Nanobody design against a Bacteroidota DUF2141 protein

The target is a DUF2141 domain-containing protein from Bacteroidota, and the sequence shown may be one domain of it. The site is mostly loop and strand, with many tyrosines among charged side chains. All structures and binding outcomes here come from computation rather than experiment.

Target: MKIIHSLFLIIFLSVNGFAQKMIATPIGQPQIVYSENGIIVSSQLTECQNLDRDEKMTYNILTLTNNNNVPATLKMRQDSYYNDKCYTCENDEYTFTFNLGASESKQGSCYGDTNPALSVFHSMKDGYYKEVLTDLKMNIVRLN

Starting nanobody: EVQLVESGGGLVQAGGSLRLSCVASGIRLISLFAAWYRQPPGNERDWVATIFGEKLYYADSVKGRFTVSRDNAKNTLYLQMNSLEPEDTATYYCWDIERIIWGQGTLVTVSS

Computed backbone of the complex, before any changes:
Amino acid sequence: MKIIHSLFLIIFLSVNGFAQKMIATPIGQPQIVYSENGIIVSSQLTECQNLDRDEKMTYNILTLTNNNNVPATLKMRQDSYYNDKCYTCENDEYTFTFNLGASESKQGSCYGDTNPALSVFHSMKDGYYKEVLTDLKMNIVRLN
Amino acid sequence: EVQLVESGGGLVQAGGSLRLSCVASGIRLISLFAAWYRQPPGNERDWVATIFGEKLYYADSVKGRFTVSRDNAKNTLYLQMNSLEPEDTATYYCWDIERIIWGQGTLVTVSS
Repeated sequence: MKIIHSLFLIIFLSVNGFAQKMIATPIGQPQIVYSENGIIVSSQLTECQNLDRDEKMTYNILTLTNNNNVPATLKMRQDSYYNDKCYTCENDEYTFTFNLGASESKQGSCYGDTNPALSVFHSMKDGYYKEVLTDLKMNIVRLN
Repeated sequence: EVQLVESGGGLVQAGGSLRLSCVASGIRLISLFAAWYRQPPGNERDWVATIFGEKLYYADSVKGRFTVSRDNAKNTLYLQMNSLEPEDTATYYCWDIERIIWGQGTLVTVSS
């Protein structure tokens, strides 16, 4: 987290500005949304702003952590509900495989280039997109 | 990796029609919440249309002229553009809202 804080400041100053048209602003505190057998997923509600337009999109940026002393291969199912309807429940492509070393974490981002399965759309602030994430159900199976 | 590739742009006379395609790889497009944007020469990208599950949304400037559809078997999103006007001249982009991914764009030029 301390390393992310430094990168967050650098992103605002365009040092990580290779995706410099997007600003990420955390909303509230991270929430633990899965914790079992040393596998932890936290969710940070994050406003992703496109600087070229006054467009603000809100995402759940997930951090997946293997808090065990051995590597883990994980199969993660994401069931995303918008306005209480599941939009991903019947799509096998919302089952993702992750390989994590001991104590390793992986995190999504606003930029769409890093761990895209760990960035879950929540809502959009303008009036042309009205669906809001109302539930994210997660099931993780360890394969090793 | 997830990729979006737009095609179908070209030169067309005012009043004409074009159909743009956005082919997705690495994820099934029918489960994506996707949008069409356009960037007129020298201007910022403007929102055109959004598909969210079965729901369709359109910018006021294109309502009644443009239609979004998809072909699940081809993993392809379409933008049917009818009654084209010179003001529709732009590079058109497909955007994956869930994965924050843009395509490379396809140019539409509408001559008077």

Numbering is sequential along each chain, not by an antibody scheme. At the start, the binder's CDR1 lies by target Y87, N91 and E93, its CDR2 by Y82, Y129 and E131, and its CDR3 by Y59, Y94 and C110. Each step changes the running best, initially this sequence, and is compared with it.

Step 1. T50M, in CDR2, leaves computed binding about level. Methionine packs against target Y129 as threonine did, while the pose shifts, bringing binder R45 against target R53 and taking binder S31 off target N91. The longer side chain finds no new partner, and T50 stays.

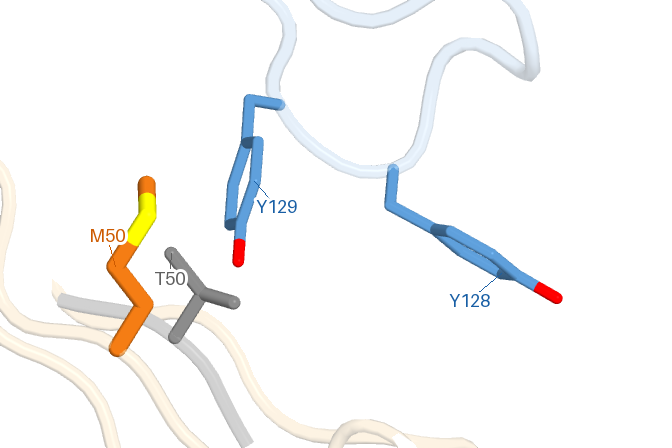
T50M beside target Y128 and Y129, with the old side chain gray, the new one orange and target residues blue. Throughout, dashed lines are the polar contacts of just the one model drawn; the description keeps to bonds found in a majority of the models.

Step 2. With F52N, also in CDR2, computed binding goes down sharply. The phenylalanine sits among target Y82, Y87, F121, Y129 and E131, and with asparagine there is no reliable pose. A small amide probably cannot replace a ring in so aromatic a pocket.

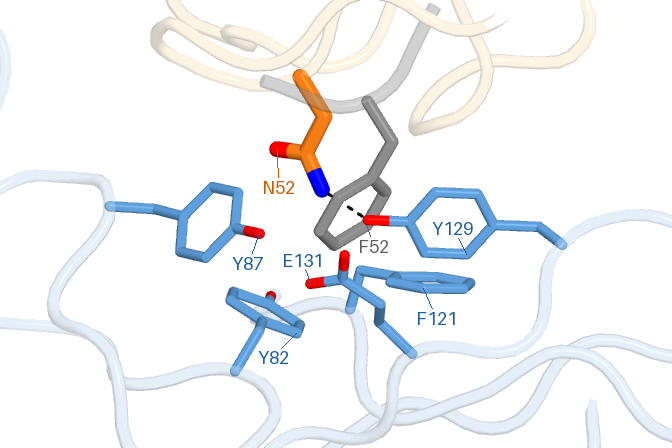
F52N with target Y82, Y87, F121, Y129 and E131.

Step 3. F52L is a far poorer predicted binder, again without a dependable pose. Leucine is still hydrophobic, so the pocket seems to need the size or flat face of the ring as well. F52 stays.

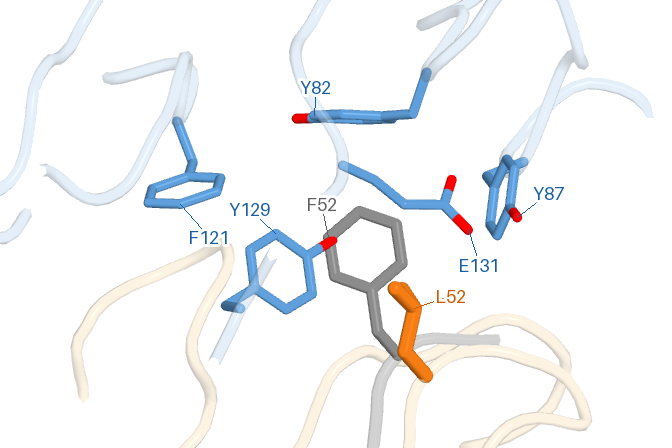
F52L with target Y82, Y87, F121, Y129 and E131.

Step 4. R99Y, in CDR3, gives a better predicted binder and becomes the running best. Both side chains rest on target P116, but aromatic rings stack well on proline, which may explain the gain. The pose also shifts, and binder S31 loses its packing on target N91.

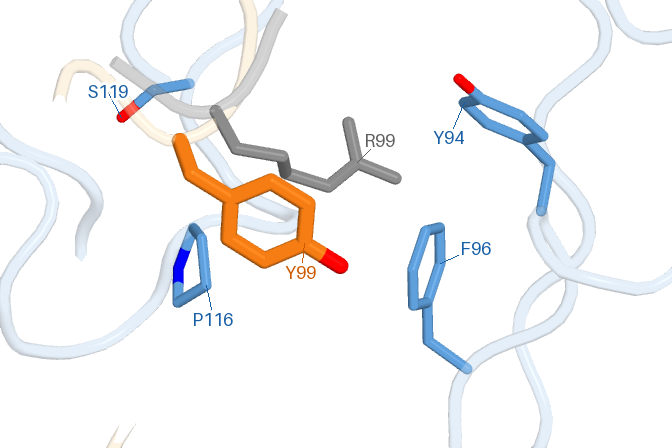
R99Y with target Y94, F96, P116 and S119.

Step 5. F52N, now alongside Y99, sends computed binding far down. The ring's packing on target Y82, Y87, F121 and E131 gives way to an uncertain pose, so the improved CDR3 does not make up for its loss.

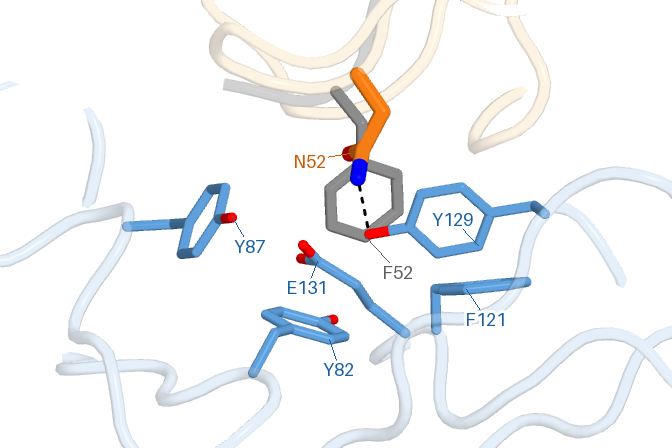
F52N with target Y82, Y87, F121, Y129 and E131.

Step 6. Y57R, in CDR2, makes little difference to computed binding. Tyrosine packs on and hydrogen-bonds to target E131, whereas arginine forms a salt bridge with it and lies against target K130. Binder Y37 also loses its packing on target E55. One polar link apparently substitutes for another, and Y57 is retained.

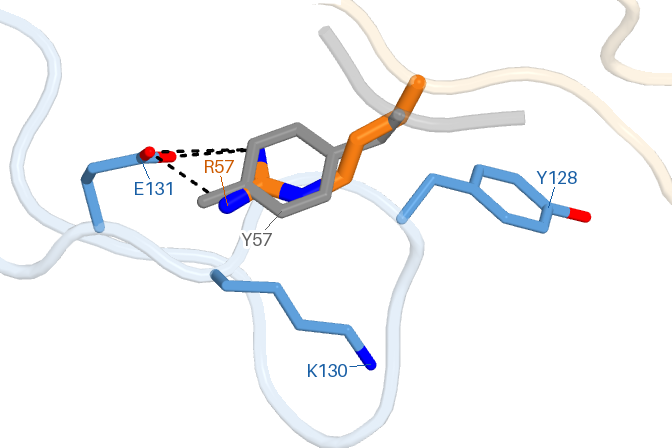
Y57R with target Y128, K130 and E131.

Step 7. F52Q makes a much poorer predicted binder. Glutamine reaches farther than asparagine, yet it too yields no trustworthy pose, consistent with target Y82, Y87 and F121 needing an aromatic partner.

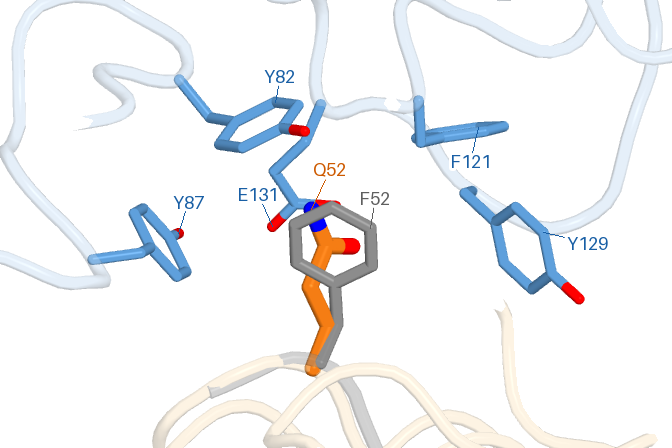
F52Q laid onto the earlier design's pose, with target Y82, Y87, F121, Y129 and E131.

Step 8. After E98V, in CDR3, computed binding goes down steeply. Glutamate packs against target Y94 and hydrogen-bonds to it, while the valine variant cannot be placed with confidence. Short, branched and nonpolar, valine probably cannot supply that anchor, and E98 stays.

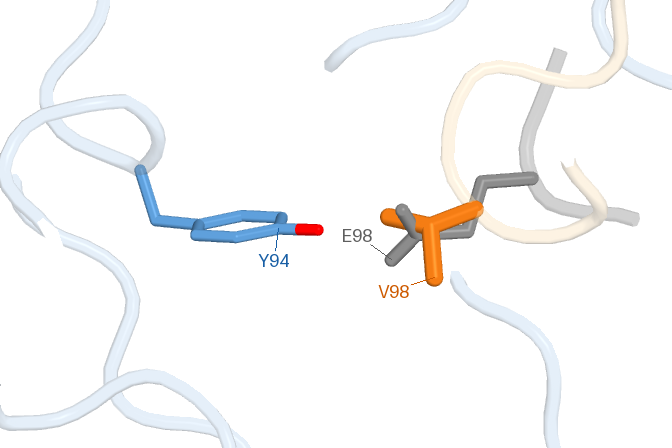
E98V with target Y94.

Step 9. F33V, in CDR1, is a poorer predicted binder. The ring packs on target Y82 and Y87, but valine makes no consistent contact. Binder L32 takes up both tyrosines and binder S31 hydrogen-bonds to target Y94, apparently without replacing what the larger side chain gave.

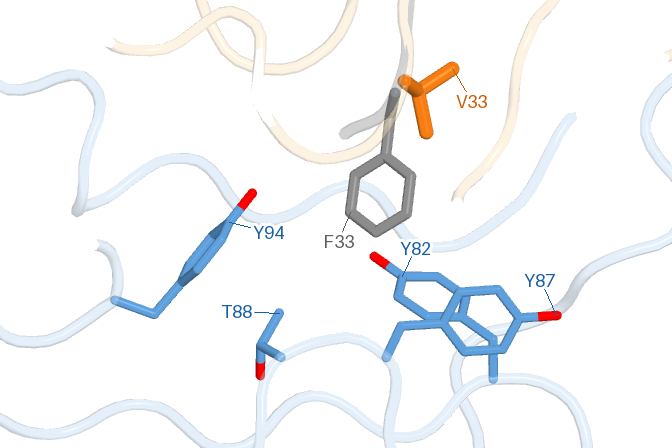
F33V with target Y82, Y87, T88 and Y94.

Step 10. With L29R, in CDR1, computed binding goes up, and the change joins Y99 in the running best. Leucine and arginine both pack on target E93, where a positive charge plausibly suits the acid better, although this model shows no salt bridge. Binder Y99 also gains a backbone-to-backbone hydrogen bond with target D113.

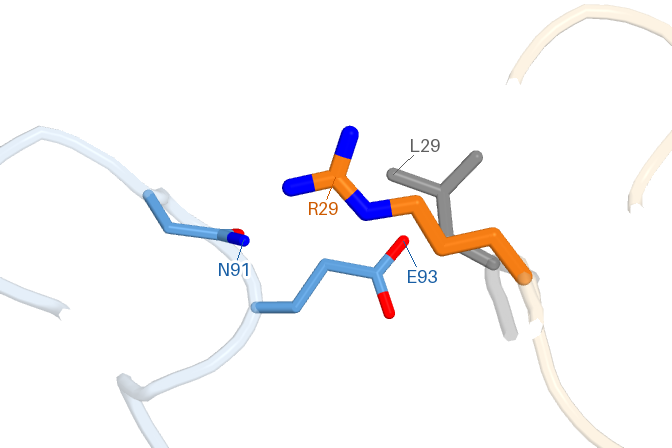
L29R with target N91 and E93.

Step 11. I97L, in CDR3, leaves computed binding essentially unchanged. Leucine keeps the backbone hydrogen bond to target Y59 and the packing on F121 and Y129, and also reaches M57. Binder W102 picks up target Q20. The extra contacts bring no evident benefit, so isoleucine remains.

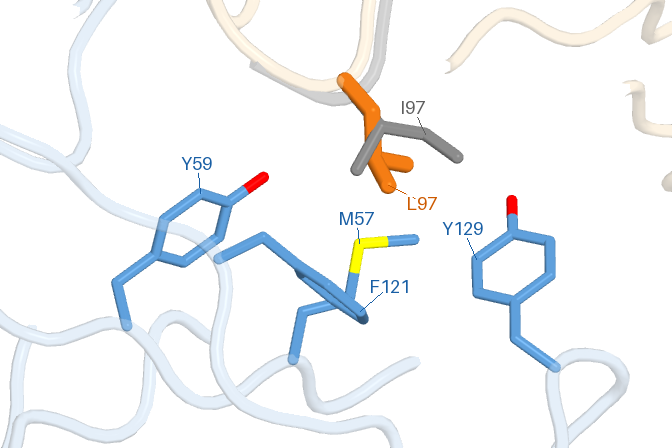
I97L with target M57, Y59, F121 and Y129.

Step 12. R29K is about as good a predicted binder as the running best. Lysine keeps the packing on target E93 and adds a salt bridge. Binder L32 gains contacts with target N91 and Y94, but the bond from binder Y99 to target D113 is among the losses. Either positive side chain seems to serve, and R29 stays.

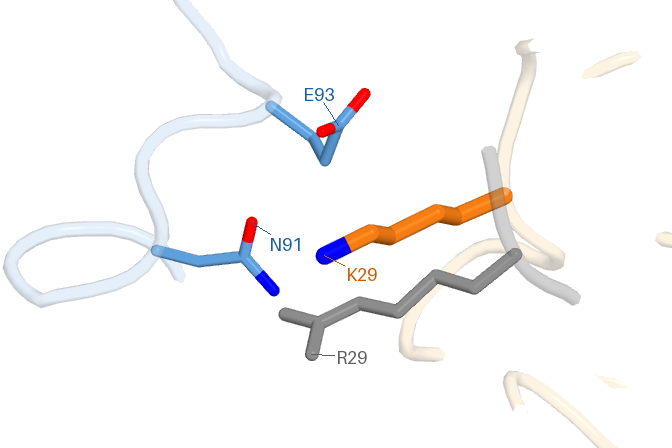
R29K with target N91 and E93.

Step 13. I100Q, in CDR3, holds computed binding roughly steady. Glutamine packs on target Y59 and C110 like isoleucine and adds a hydrogen bond to the S109 backbone, while CDR2 and framework contacts reshuffle. The position tolerates a polar side chain, but the change is not kept.

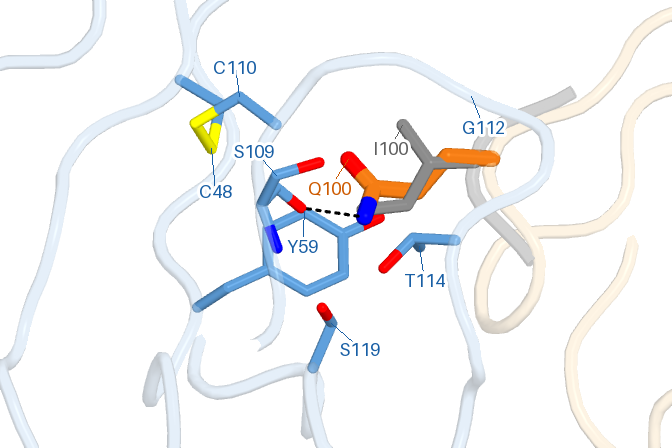
I100Q with target Y59, S109, C110 and S119.

Step 14. I100E gives a poorer predicted binder. Packing on target Y59 and C110 persists, but the bond between binder Y99 and target D113 goes. Step 12 lost that bond without penalty, so the likelier cause is the negative charge, which cannot donate a hydrogen bond to nearby backbone carbonyls.

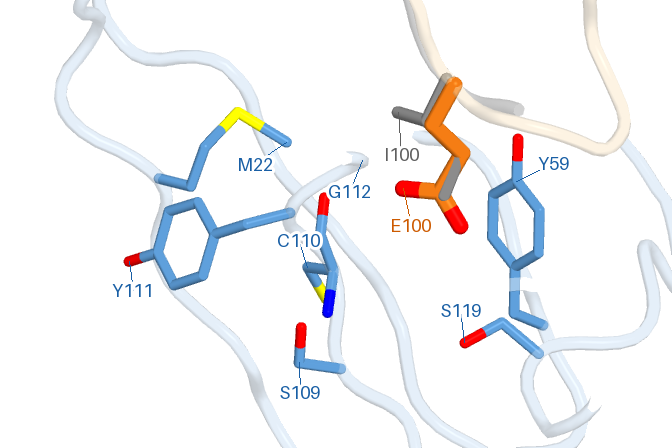
I100E with target Y59, S109, C110 and S119.

Step 15. Computed binding goes down with L32E, in CDR1. Glutamate keeps leucine's packing on target Y94, hydrogen-bonds to N91 and makes a backbone hydrogen bond to Y94. Elsewhere, binder Y57 and Y99 lose their contacts with target K130 and D113, respectively. Placing a charge against tyrosine and near acidic E93 may cost more than the new bonds return, and L32 stays.

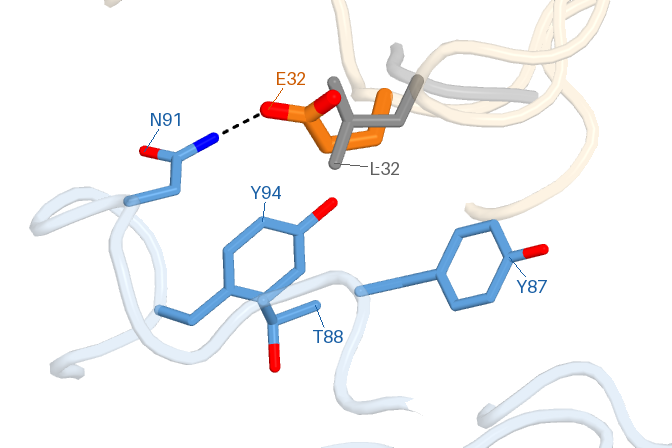
L32E with target Y87, T88, N91 and Y94.

Step 16. I100R brings no real shift in computed binding. Arginine preserves the packing on target Y59 and C110 and hydrogen-bonds to S119 and the backbones of S109 and C110. As with glutamine, these bonds may merely repay the cost of shedding water, so I100 remains.

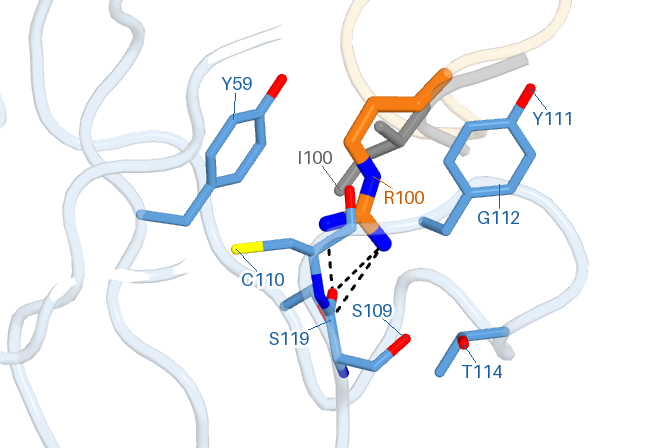
I100R with target Y59, S109, C110 and S119.

Step 17. I97G is a better predicted binder and becomes the running best. Glycine gives up the packing on target F121 and Y129 but keeps the backbone hydrogen bond to Y59. Binder F33 moves from target Y82 and Y87 onto F121 and Y129, and binder T50 gains a hydrogen bond to Y129. Removing the side chain seems to make room for a ring that fits there better than isoleucine or leucine.

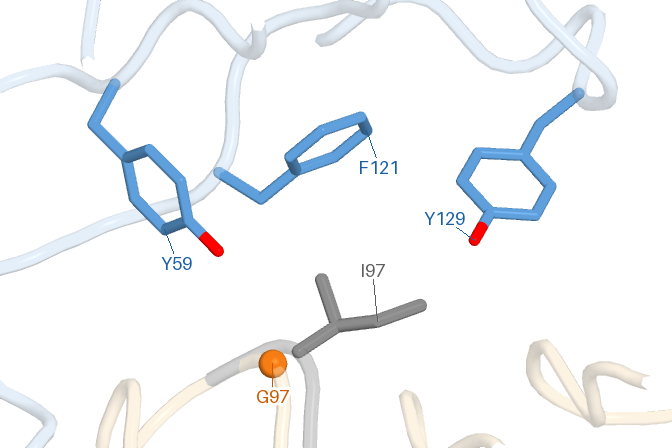
I97G with target Y59, F121 and Y129.

The best design overall carries L29R, I97G and R99Y. It is a far better predicted binder than the start, with a confidently modelled interface in which binder R29 now forms a salt bridge with target E93.

Final nanobody: EVQLVESGGGLVQAGGSLRLSCVASGIRRISLFAAWYRQPPGNERDWVATIFGEKLYYADSVKGRFTVSRDNAKNTLYLQMNSLEPEDTATYYCWDGEYIIWGQGTLVTVSS

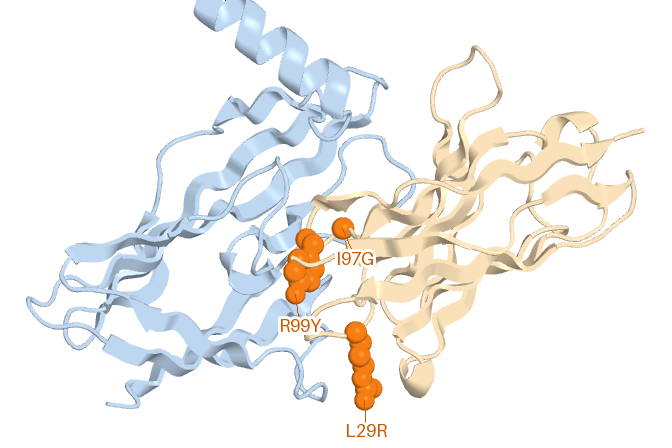
The final complex, target pale blue and binder pale orange, with side chains that differ from the start as orange spheres.

The predictions favor a binder that meets this target's aromatic surface with rings: F52 against target Y82, Y87 and F121, F33 against F121 and Y129, and Y99 on P116. They also favor E98 hydrogen-bonded to target Y94, a positive side chain at binder position 29 facing E93, and leucine over glutamate at 32. At binder position 97, glycine keeps the backbone bond to target Y59 while leaving space. Positions 50, 57 and 100 allow more variety, though added hydrogen bonds or salt bridges there bring no predicted gain. The computed outcomes argue against replacing the rings at 52 and 33 with smaller side chains, trading E98 for valine, or putting an acid at 32 or 100.